# Side-chain changes in a nanobody directed at a DUF6129 protein

The target is a DUF6129 domain-containing protein from Betaproteobacteria.

Target sequence: MISNDILGAVAAMVSEQGAGEAVVSTMRVRWPNLRFTYCSDDDMPPRLGPALTGPGFNLYLIANGDHCLALTKDPDVAIGVVVAEVVED

Starting nanobody, numbered sequentially like the target: QVQLAETGGGLVQPGGARTLSCAASESISDINRLGWYRQAPGKPRELVAEIAAKGKTTYGDSLKGRFTISRDNAANTVNLQMNNLAPEDTALYYCNAKNIIYYGFISYWGQGTQVTVSS

In silico complex, binder last:
């Protein structure tokens, strides 16, 4: 389960520190029972939109999948967050 | 588990063109990255082209803009158009699919299709 408070805290960390592996490593220390992944937003499937949009990044919720991350919009089944960097060109 | 099948290889004369196609066992709209790699004898496997889920493309440096990757969601294929082929392009061409896992990417590979450029 991932609350709006956790999403807000994650978004604040990305806004302050920038999207990347460094901020995701900090998130793993702060919430050791949750999963965090960093990638480019270009890699995210277009069918499922972000749970939260921010300046230069999107956050997506992750649920359990067979052997890959399963995206969800349901916070009750979410086990983690994808921090997806948005690069304008 | 994603299974990939390449088609379109064969013998080509220098300056010729060829399209490679890769069929996937799962919907390509759910795959994070799709791409083509190649390996010439005695050389490491190298990136030819990738296409991300939202359509961004990346090409290997040595290709000088001669190759174009595209996806066909209706056919569930990822395609590589190769133009102005030279003997240096002779290689085994592999389709690749990458999916995000919580610590990085996992790759799936096809068995490869041979492209041979000779005069």
């Amino acid at each position: 389960m991932i609350s709006n408070d956790i999403l807000g805290a994650v978004a604040a960390m990305v806004s302050e520190q920038g999207a990347g592996e460094a901020v995701v490593s900090t998130m793993r220390v702060r919430w050791p029972n949750l999963r965090f992944t960093y990638c480019s937003d270009d890699d995210m499937p277009p069918r499922l939109g972000p749970a939260l949009t921010g300046p230069g990044f999107n956050l997506y919720l992750i649920a359990n999948g067979d052997h890959c991350l399963a995206l969800t919009k349901d916070p009750d089944v979410a086990i983690g967050v994808v921090v997806a960097e948005v690069v304008e060109d | 588990q994603v299974q990939l099948a390449e088609t379109g290889g064969g013998l080509v004369q220098p300056g010729g063109a060829r399209t490679l196609s890769c069929a996937a066992s799962e919907s390509i709209s759910d795959i994070n990255r799709l791409g083509w790699y190649r390996q010439a004898p005695g050389k490491p496997r190298e990136l030819v082209a990738e296409i991300a889920a939202k359509g961004k493309t990346t090409y290997g440096d040595s290709l000088k803009g001669r190759f174009t990757i595209s996806r066909d969601n209706a056919a569930n294929t990822v395609n590589l158009q190769m133009n102005n082929l030279a003997p240096e392009d002779t290689a085994l061409y592999y389709c690749n699919a990458k999916n995000i896992i919580y610590y990085g990417f996992i790759s799936y590979w096809g068995q490869g299709t041979q492209v041979t450029v000779s005069s």

All structures and binding effects described here are computed predictions, not measurements.

Trial 1. Asn99→Leu and Ile100→Leu, both in CDR3, leave the nanobody's predicted hold on the target tighter than that of the starting design. Position 99 rests against target Cys68 before and after. Leu100 keeps the backbone hydrogen bond to target Leu69 and trades contact with Met44 for Thr37, Cys39 and Val82. Leucine may fit this largely nonpolar patch better, though the trial cannot separate the two changes. This variant becomes the reference, the design on which further changes are made.

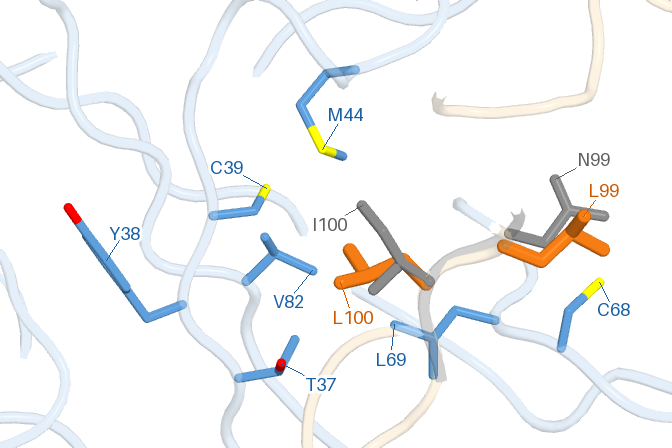
Ile100→Leu and Asn99→Leu near target Thr37, Cys39, Cys68, Leu69 and Val82, with old side chains gray, new ones orange and target residues blue. These views use one predicted model apiece and draw its polar contacts as dashes; the text follows the consensus of the predictions, so the two can differ.

Trial 2. After Ala53→Pro and Lys56→Arg in CDR2 and Gly104→Pro in CDR3, predicted affinity is essentially unchanged. Pro53 loses the backbone hydrogen bond to target Asp42 but reaches Met44 and Pro45. Arg56 repeats lysine's salt bridges to target Asp42 and Asp89, and Pro104 has no lasting contact. The pose shifts, with gains and losses elsewhere that may cancel. The reference stays.

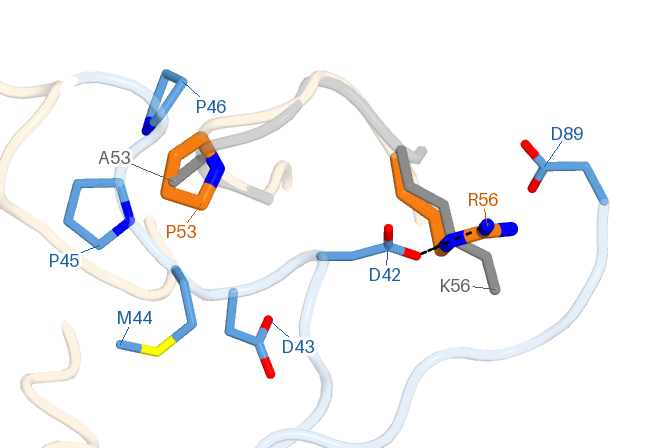
Ala53→Pro and Lys56→Arg beside target Asp42, Asp43, Met44, Pro45 and Asp89.

Trial 3. Swap in Lys54→Tyr in CDR2 and Phe105→Val in CDR3, and the nanobody is predicted to be a far weaker binder. In the reference, Lys54 forms a salt bridge with target Asp41, and Phe105 lies against target Cys39 and Asp43. The variant cannot be placed reliably on the target, so the lost charge and the lost ring are only possible causes. Neither change is kept.

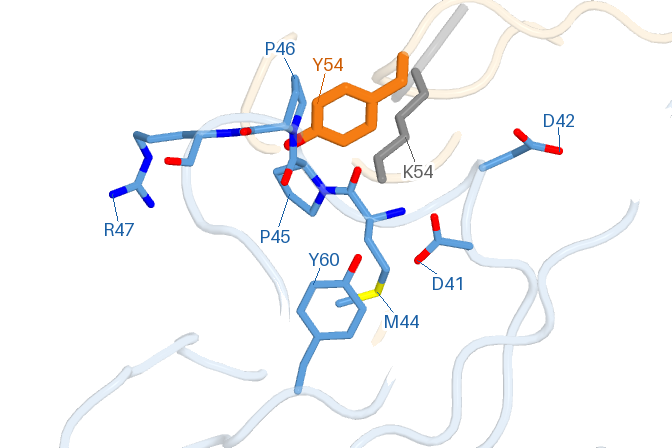
Lys54→Tyr, overlaid on the earlier design's pose, near target Asp41, Asp42, Met44 and Tyr60.

Trial 4. Relative to the reference, Arg33→Lys in CDR1, Lys56→Arg and Phe105→Tyr are predicted to favor complex formation. Lys33 touches target Asp43 without arginine's salt bridge, while Tyr105 replaces phenylalanine's packing on Cys39 and Asp43 with a hydrogen bond to Asp43. Arg56 pairs with target Asp42 but not, in this model, Asp89, and binder Lys54 gains a hydrogen bond to target Tyr60. The tyrosine hydroxyl plausibly suits the acidic surface, but credit is shared. All three changes enter the reference.

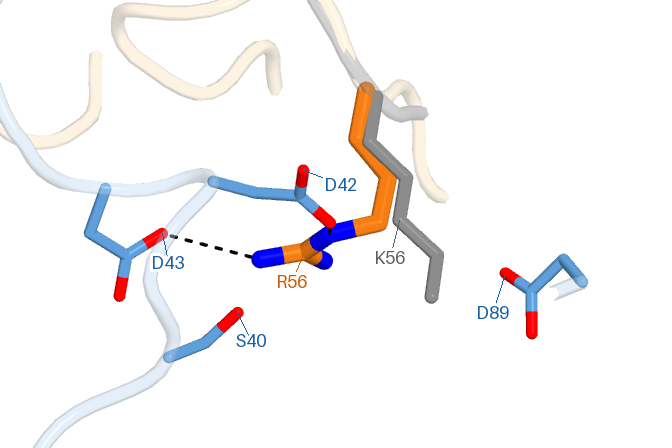
Lys56→Arg beside target Ser40, Asp42, Asp43 and Asp89.

Trial 5. Arg56→Lys, Leu100→Ile and the CDR3 change Tyr102→Leu loosen the modelled hold on the target. Lys56 bridges to target Asp42 and Asp89, and Leu102 adds contact with target Phe36 and a backbone hydrogen bond to Arg28. Ile100, however, retains only target Cys39 and loses even the backbone bond to Leu69. That retreat is a plausible cause, and the variant is set aside.

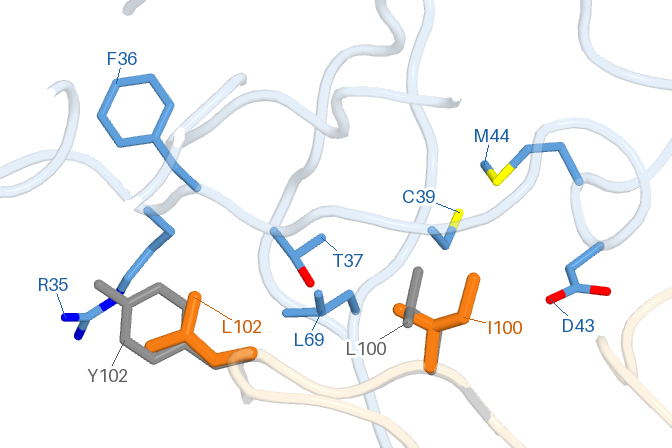
Leu100→Ile and Tyr102→Leu near target Arg35, Phe36, Thr37, Cys39 and Leu69.

Trial 6. Predicted affinity after Arg56→Lys, Leu100→Ile and Tyr105→Phe is greatly reduced. Lys56 touches target Asp42 without a salt bridge, Ile100 lets go of target Leu69 and Val82, and Phe105 packs against target Cys39 and Asp43 but has no hydroxyl for the hydrogen bond. Since every site gives something up, the loss may be cumulative. The reference stands.

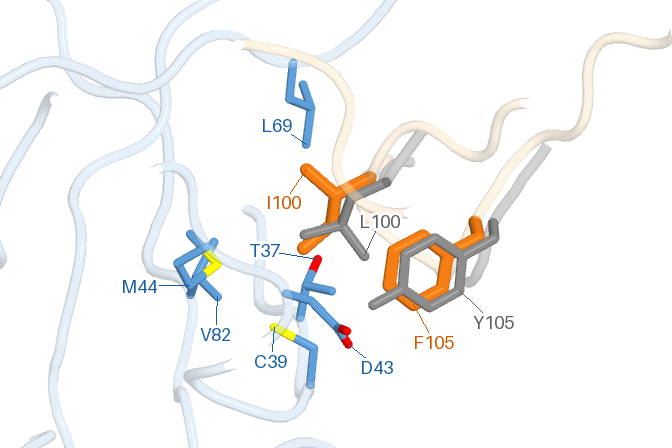
Leu100→Ile and Tyr105→Phe near target Thr37, Cys39, Asp43, Leu69 and Val82.

Trial 7. With Asn32→Lys in CDR1 and Tyr102→Trp, the nanobody ends up a much weaker binder in the prediction. In the reference, Asn32 hydrogen-bonds to the backbone of target Asp43, while Tyr102 leans on target Arg35 and bonds through its backbone to Thr37. Both replacements are larger and might crowd the interface, but no dependable pose emerges to show this. Both are dropped.

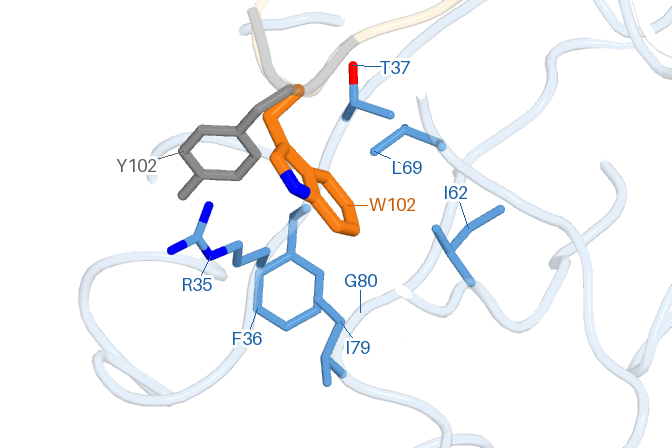
Tyr102→Trp near target Arg35, Phe36, Thr37 and Ile79.

Trial 8. Compared with the reference, Tyr103→Arg in CDR3 seems to leave predicted complex formation unaffected. Both side chains lie against target Arg28. The new one brings like charges together, yet arginines can stack, and any repulsion is apparently small or offset. Tyr103 is retained.

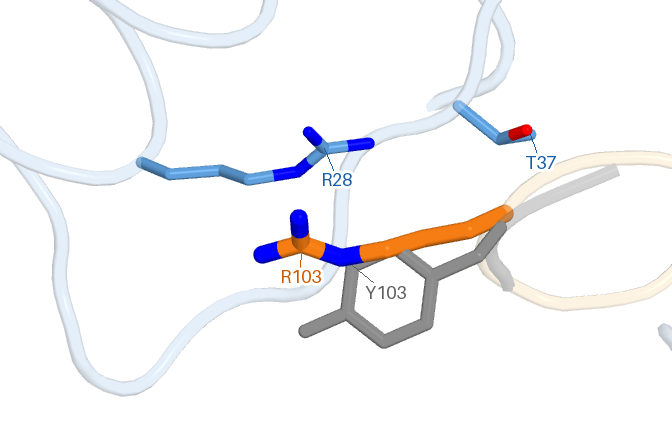
Tyr103→Arg beside target Arg28 and Thr37.

Trial 9. Tyr102→Asp leaves the predicted hold on the target tighter. Where tyrosine merely packs against target Arg35, aspartate forms a salt bridge with it. The backbone hydrogen bond to target Thr37 persists, and another forms to Arg28. The gain belongs to this lone change and probably reflects a negative charge meeting a basic patch. Asp102 joins the reference.

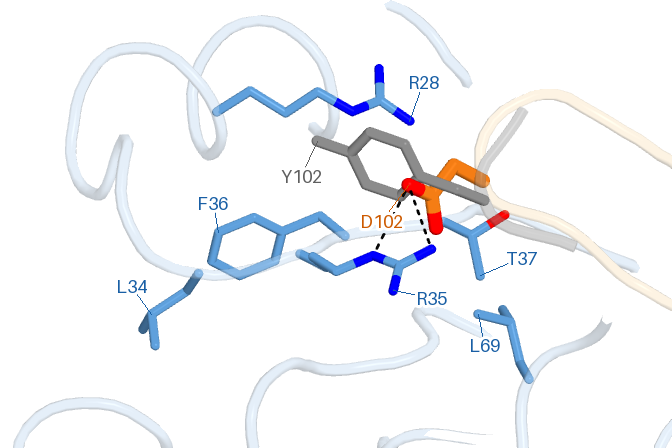
Tyr102→Asp near target Arg28, Arg35 and Thr37.

Trial 10. After Tyr103→Arg, now made next to Asp102, computed affinity is about the same. Arginine again takes tyrosine's place against target Arg28 despite their shared charge, and binder Gln1 loses its backbone hydrogen bond to target His67. Neither effect appears to matter much, and the reference is unaltered.

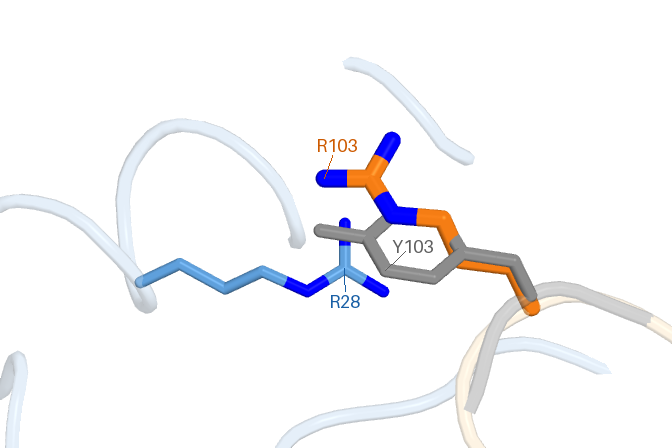
Tyr103→Arg beside target Arg28.

Trial 11. Introduce Lys33→Asn and Leu100→Ile, and the nanobody is expected to bind more weakly. Asn33 hydrogen-bonds to target Asp43 but removes a positive charge from its vicinity. Ile100 picks up Asp43 while losing target Thr37, Val82 and the backbone bond to Leu69. Binder Tyr105 gains contacts around target Cys39, Ser40 and Asp43, apparently without compensating, and binder Tyr103 leaves target Arg28. Neither change is adopted.

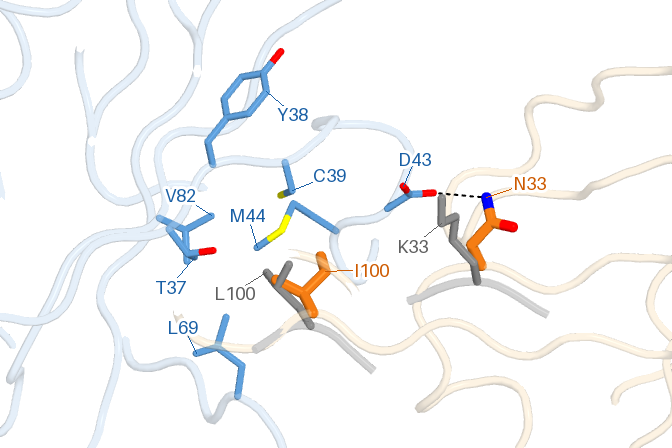
Leu100→Ile and Lys33→Asn near target Thr37, Cys39, Asp43, Leu69 and Val82.

Trial 12. Relative to the reference, Lys33→Leu is predicted to disfavor the complex. Leucine touches target Asp43 as lysine does, but binder Ala53 loses its contact with that residue, and binder Gln1 its bond to target His67. A nonpolar group is probably a poorer neighbor for a carboxylate than an amine is, even without a salt bridge. Lys33 stays.

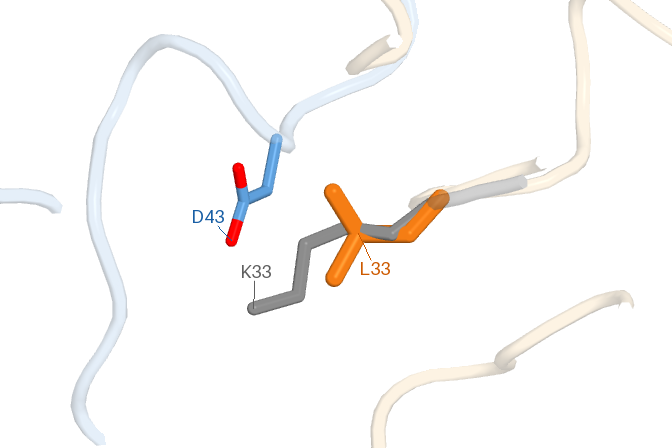
Lys33→Leu beside target Asp43.

Trial 13. Arg56→Lys, together with Ile101→Lys and Tyr108→Asn in CDR3, loosens the predicted hold. In the current reference, Arg56 reaches target Asp42, Asp89 and the backbone of Val87, whereas lysine keeps only Asp42. Lys101 preserves isoleucine's contacts with target Thr37 and Cys68 and adds a hydrogen bond to the His67 backbone. Position 108 loses a marginal contact with target His67. The lost reach of arginine may contribute, though it is not isolated. The reference is kept.

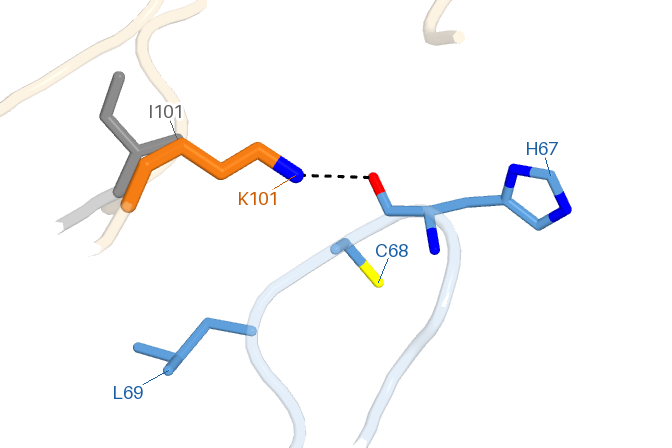
Ile101→Lys near target His67, Cys68 and Leu69.

Trial 14. Modelled affinity after Asn32→Ser, Asp102→Lys and Tyr103→Ser is sharply reduced. Ser32 reproduces asparagine's contacts with target Asp43. Lys102 finds target Asn64 and Ile79, but forfeits the salt bridge to Arg35 and the backbone bond to Arg28. Ser103 falls short of target Arg28, and binder Ile101 loses its backbone bond to target Thr37. Charge reversal beside Arg35 is a likely contributor. None of the changes is carried forward.

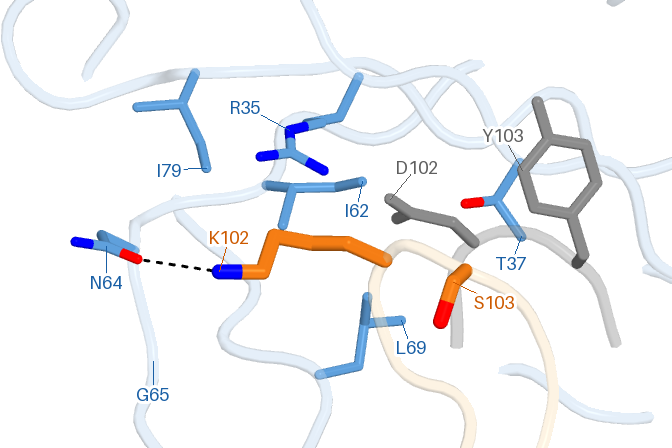
Asp102→Lys and Tyr103→Ser near target Arg35, Thr37, Asn64 and Ile79.

Trial 15. Swap in Lys33→Ile, Leu99→Arg and Tyr105→Asn, and the result is a far weaker predicted binder. Ile33 and Arg99 still touch target Asp43 and Cys68, respectively, but Asn105 makes no persistent contact. Target Asp43 thus loses both a nearby positive charge and tyrosine's hydrogen bond, which may account for much of the decline. The reference stands.

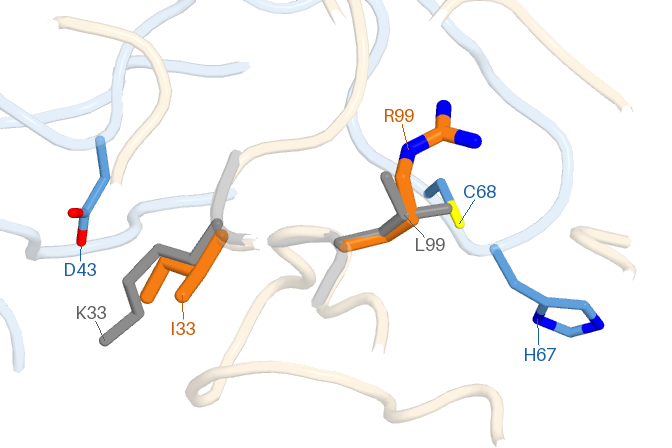
Leu99→Arg and Lys33→Ile near target Asp43, His67 and Cys68.

Trial 16. Compared with the reference, Leu100→Ile alone disfavors complex formation in the prediction. Isoleucine keeps target Cys39 and Leu69 but loses Thr37, Val82 and the backbone hydrogen bond to Leu69. The residues are isomers, so shape is the likely issue: branching next to the backbone seems to fit this patch less well. The starting design has that bond with isoleucine, so its loss depends on context. Leu100 remains.

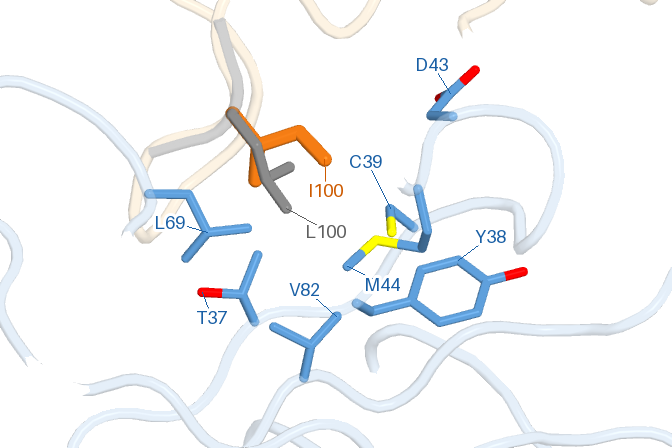
Leu100→Ile near target Thr37, Cys39, Leu69 and Val82.

Trial 17. Ala53→Ser and Tyr105→Gln leave the computed hold much looser. Ser53 matches alanine's contacts with target Asp42 and Asp43, but Gln105 has no stable partner, and binder Leu100 slips from target Thr37 and Val82. A new salt bridge from binder Lys33 to target Asp43 does not make up the difference. As with Asn105, polarity alone seems no substitute for tyrosine's reach and ring. Both changes are discarded.

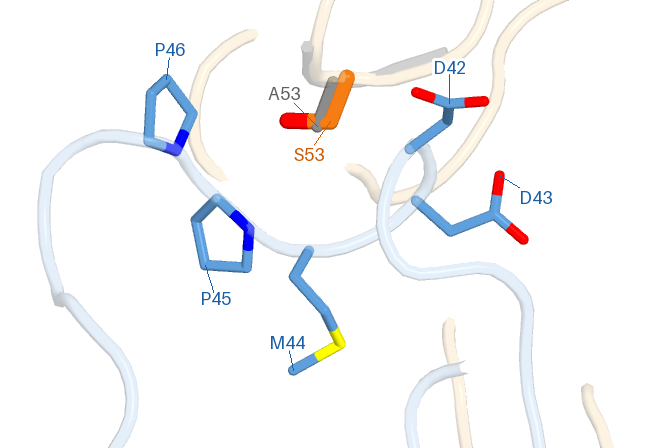
Ala53→Ser near target Asp42, Asp43 and Met44.

Trial 18. After Lys33→Arg, predicted affinity is reduced. Arginine turns lysine's simple contact with target Asp43 into a salt bridge, while binder Arg56 loses its hydrogen bond to the backbone of target Val87. These contacts do not clearly explain the result, but they show that an added salt bridge need not help. Lys33 is retained.

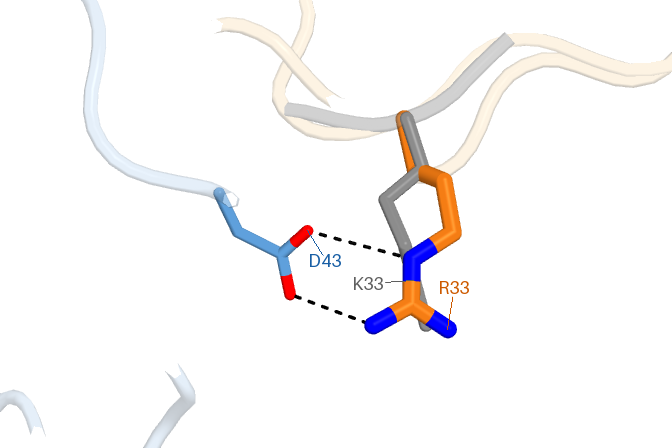
Lys33→Arg beside target Asp43.

Trial 19. With Ala53→Asn, Lys54→His and Ile101→Trp, the nanobody is predicted to be a much weaker binder. Asn53 adds contact with target Met44, and Trp101 spreads onto target His67 and Leu69. His54 keeps the backbone bond to target Asp42 and gains a hydrogen bond to the Met44 backbone, but loses the Asp41 salt bridge, the Tyr60 hydrogen bond and contact with Pro46. Losing lysine's length and charge plausibly outweighs the added packing. The reference stays.

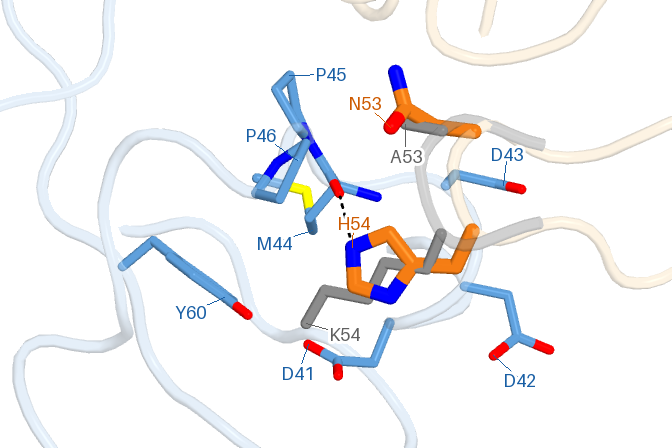
Lys54→His and Ala53→Asn near target Asp41, Asp42, Met44, Pro46 and Tyr60.

The best design is the reference established in trial 9, which is predicted to bind far better than the start and has a confidently modelled interface. It carries Arg33→Lys, Lys56→Arg, Asn99→Leu, Ile100→Leu, Tyr102→Asp and Phe105→Tyr.

Final nanobody: QVQLAETGGGLVQPGGARTLSCAASESISDINKLGWYRQAPGKPRELVAEIAAKGRTTYGDSLKGRFTISRDNAANTVNLQMNNLAPEDTALYYCNAKLLIDYGYISYWGQGTQVTVSS

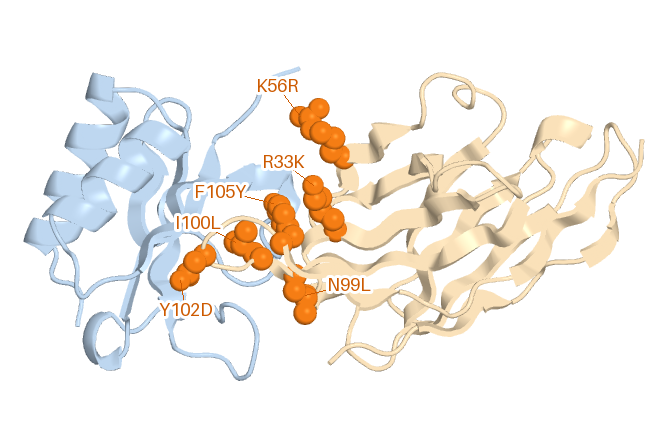
The final complex, with the target pale blue, the nanobody pale orange and side chains that differ from the start as orange spheres.

The predictions favor a binder that complements three regions of this target. Around the target's acidic Asp41, Asp42 and Asp43, they favor Lys33, Lys54 and Arg56 on the binder, with Tyr105 hydrogen-bonding to Asp43. On the patch formed by target Thr37, Cys39, Leu69 and Val82, they favor Leu100, anchored by its backbone to Leu69. Beside target Arg35, they favor the negative charge of Asp102. Single changes support the choices at 33, 100 and 102, while those at 54, 56 and 105, and Leu99 against target Cys68, rest on combined changes.

Binder position 103 accepts either tyrosine or arginine. The predictions argue against isoleucine at 100 and against leucine or arginine at 33. With less certainty, they also discourage lysine or tryptophan at 102, replacing Lys54, and a smaller side chain at 105.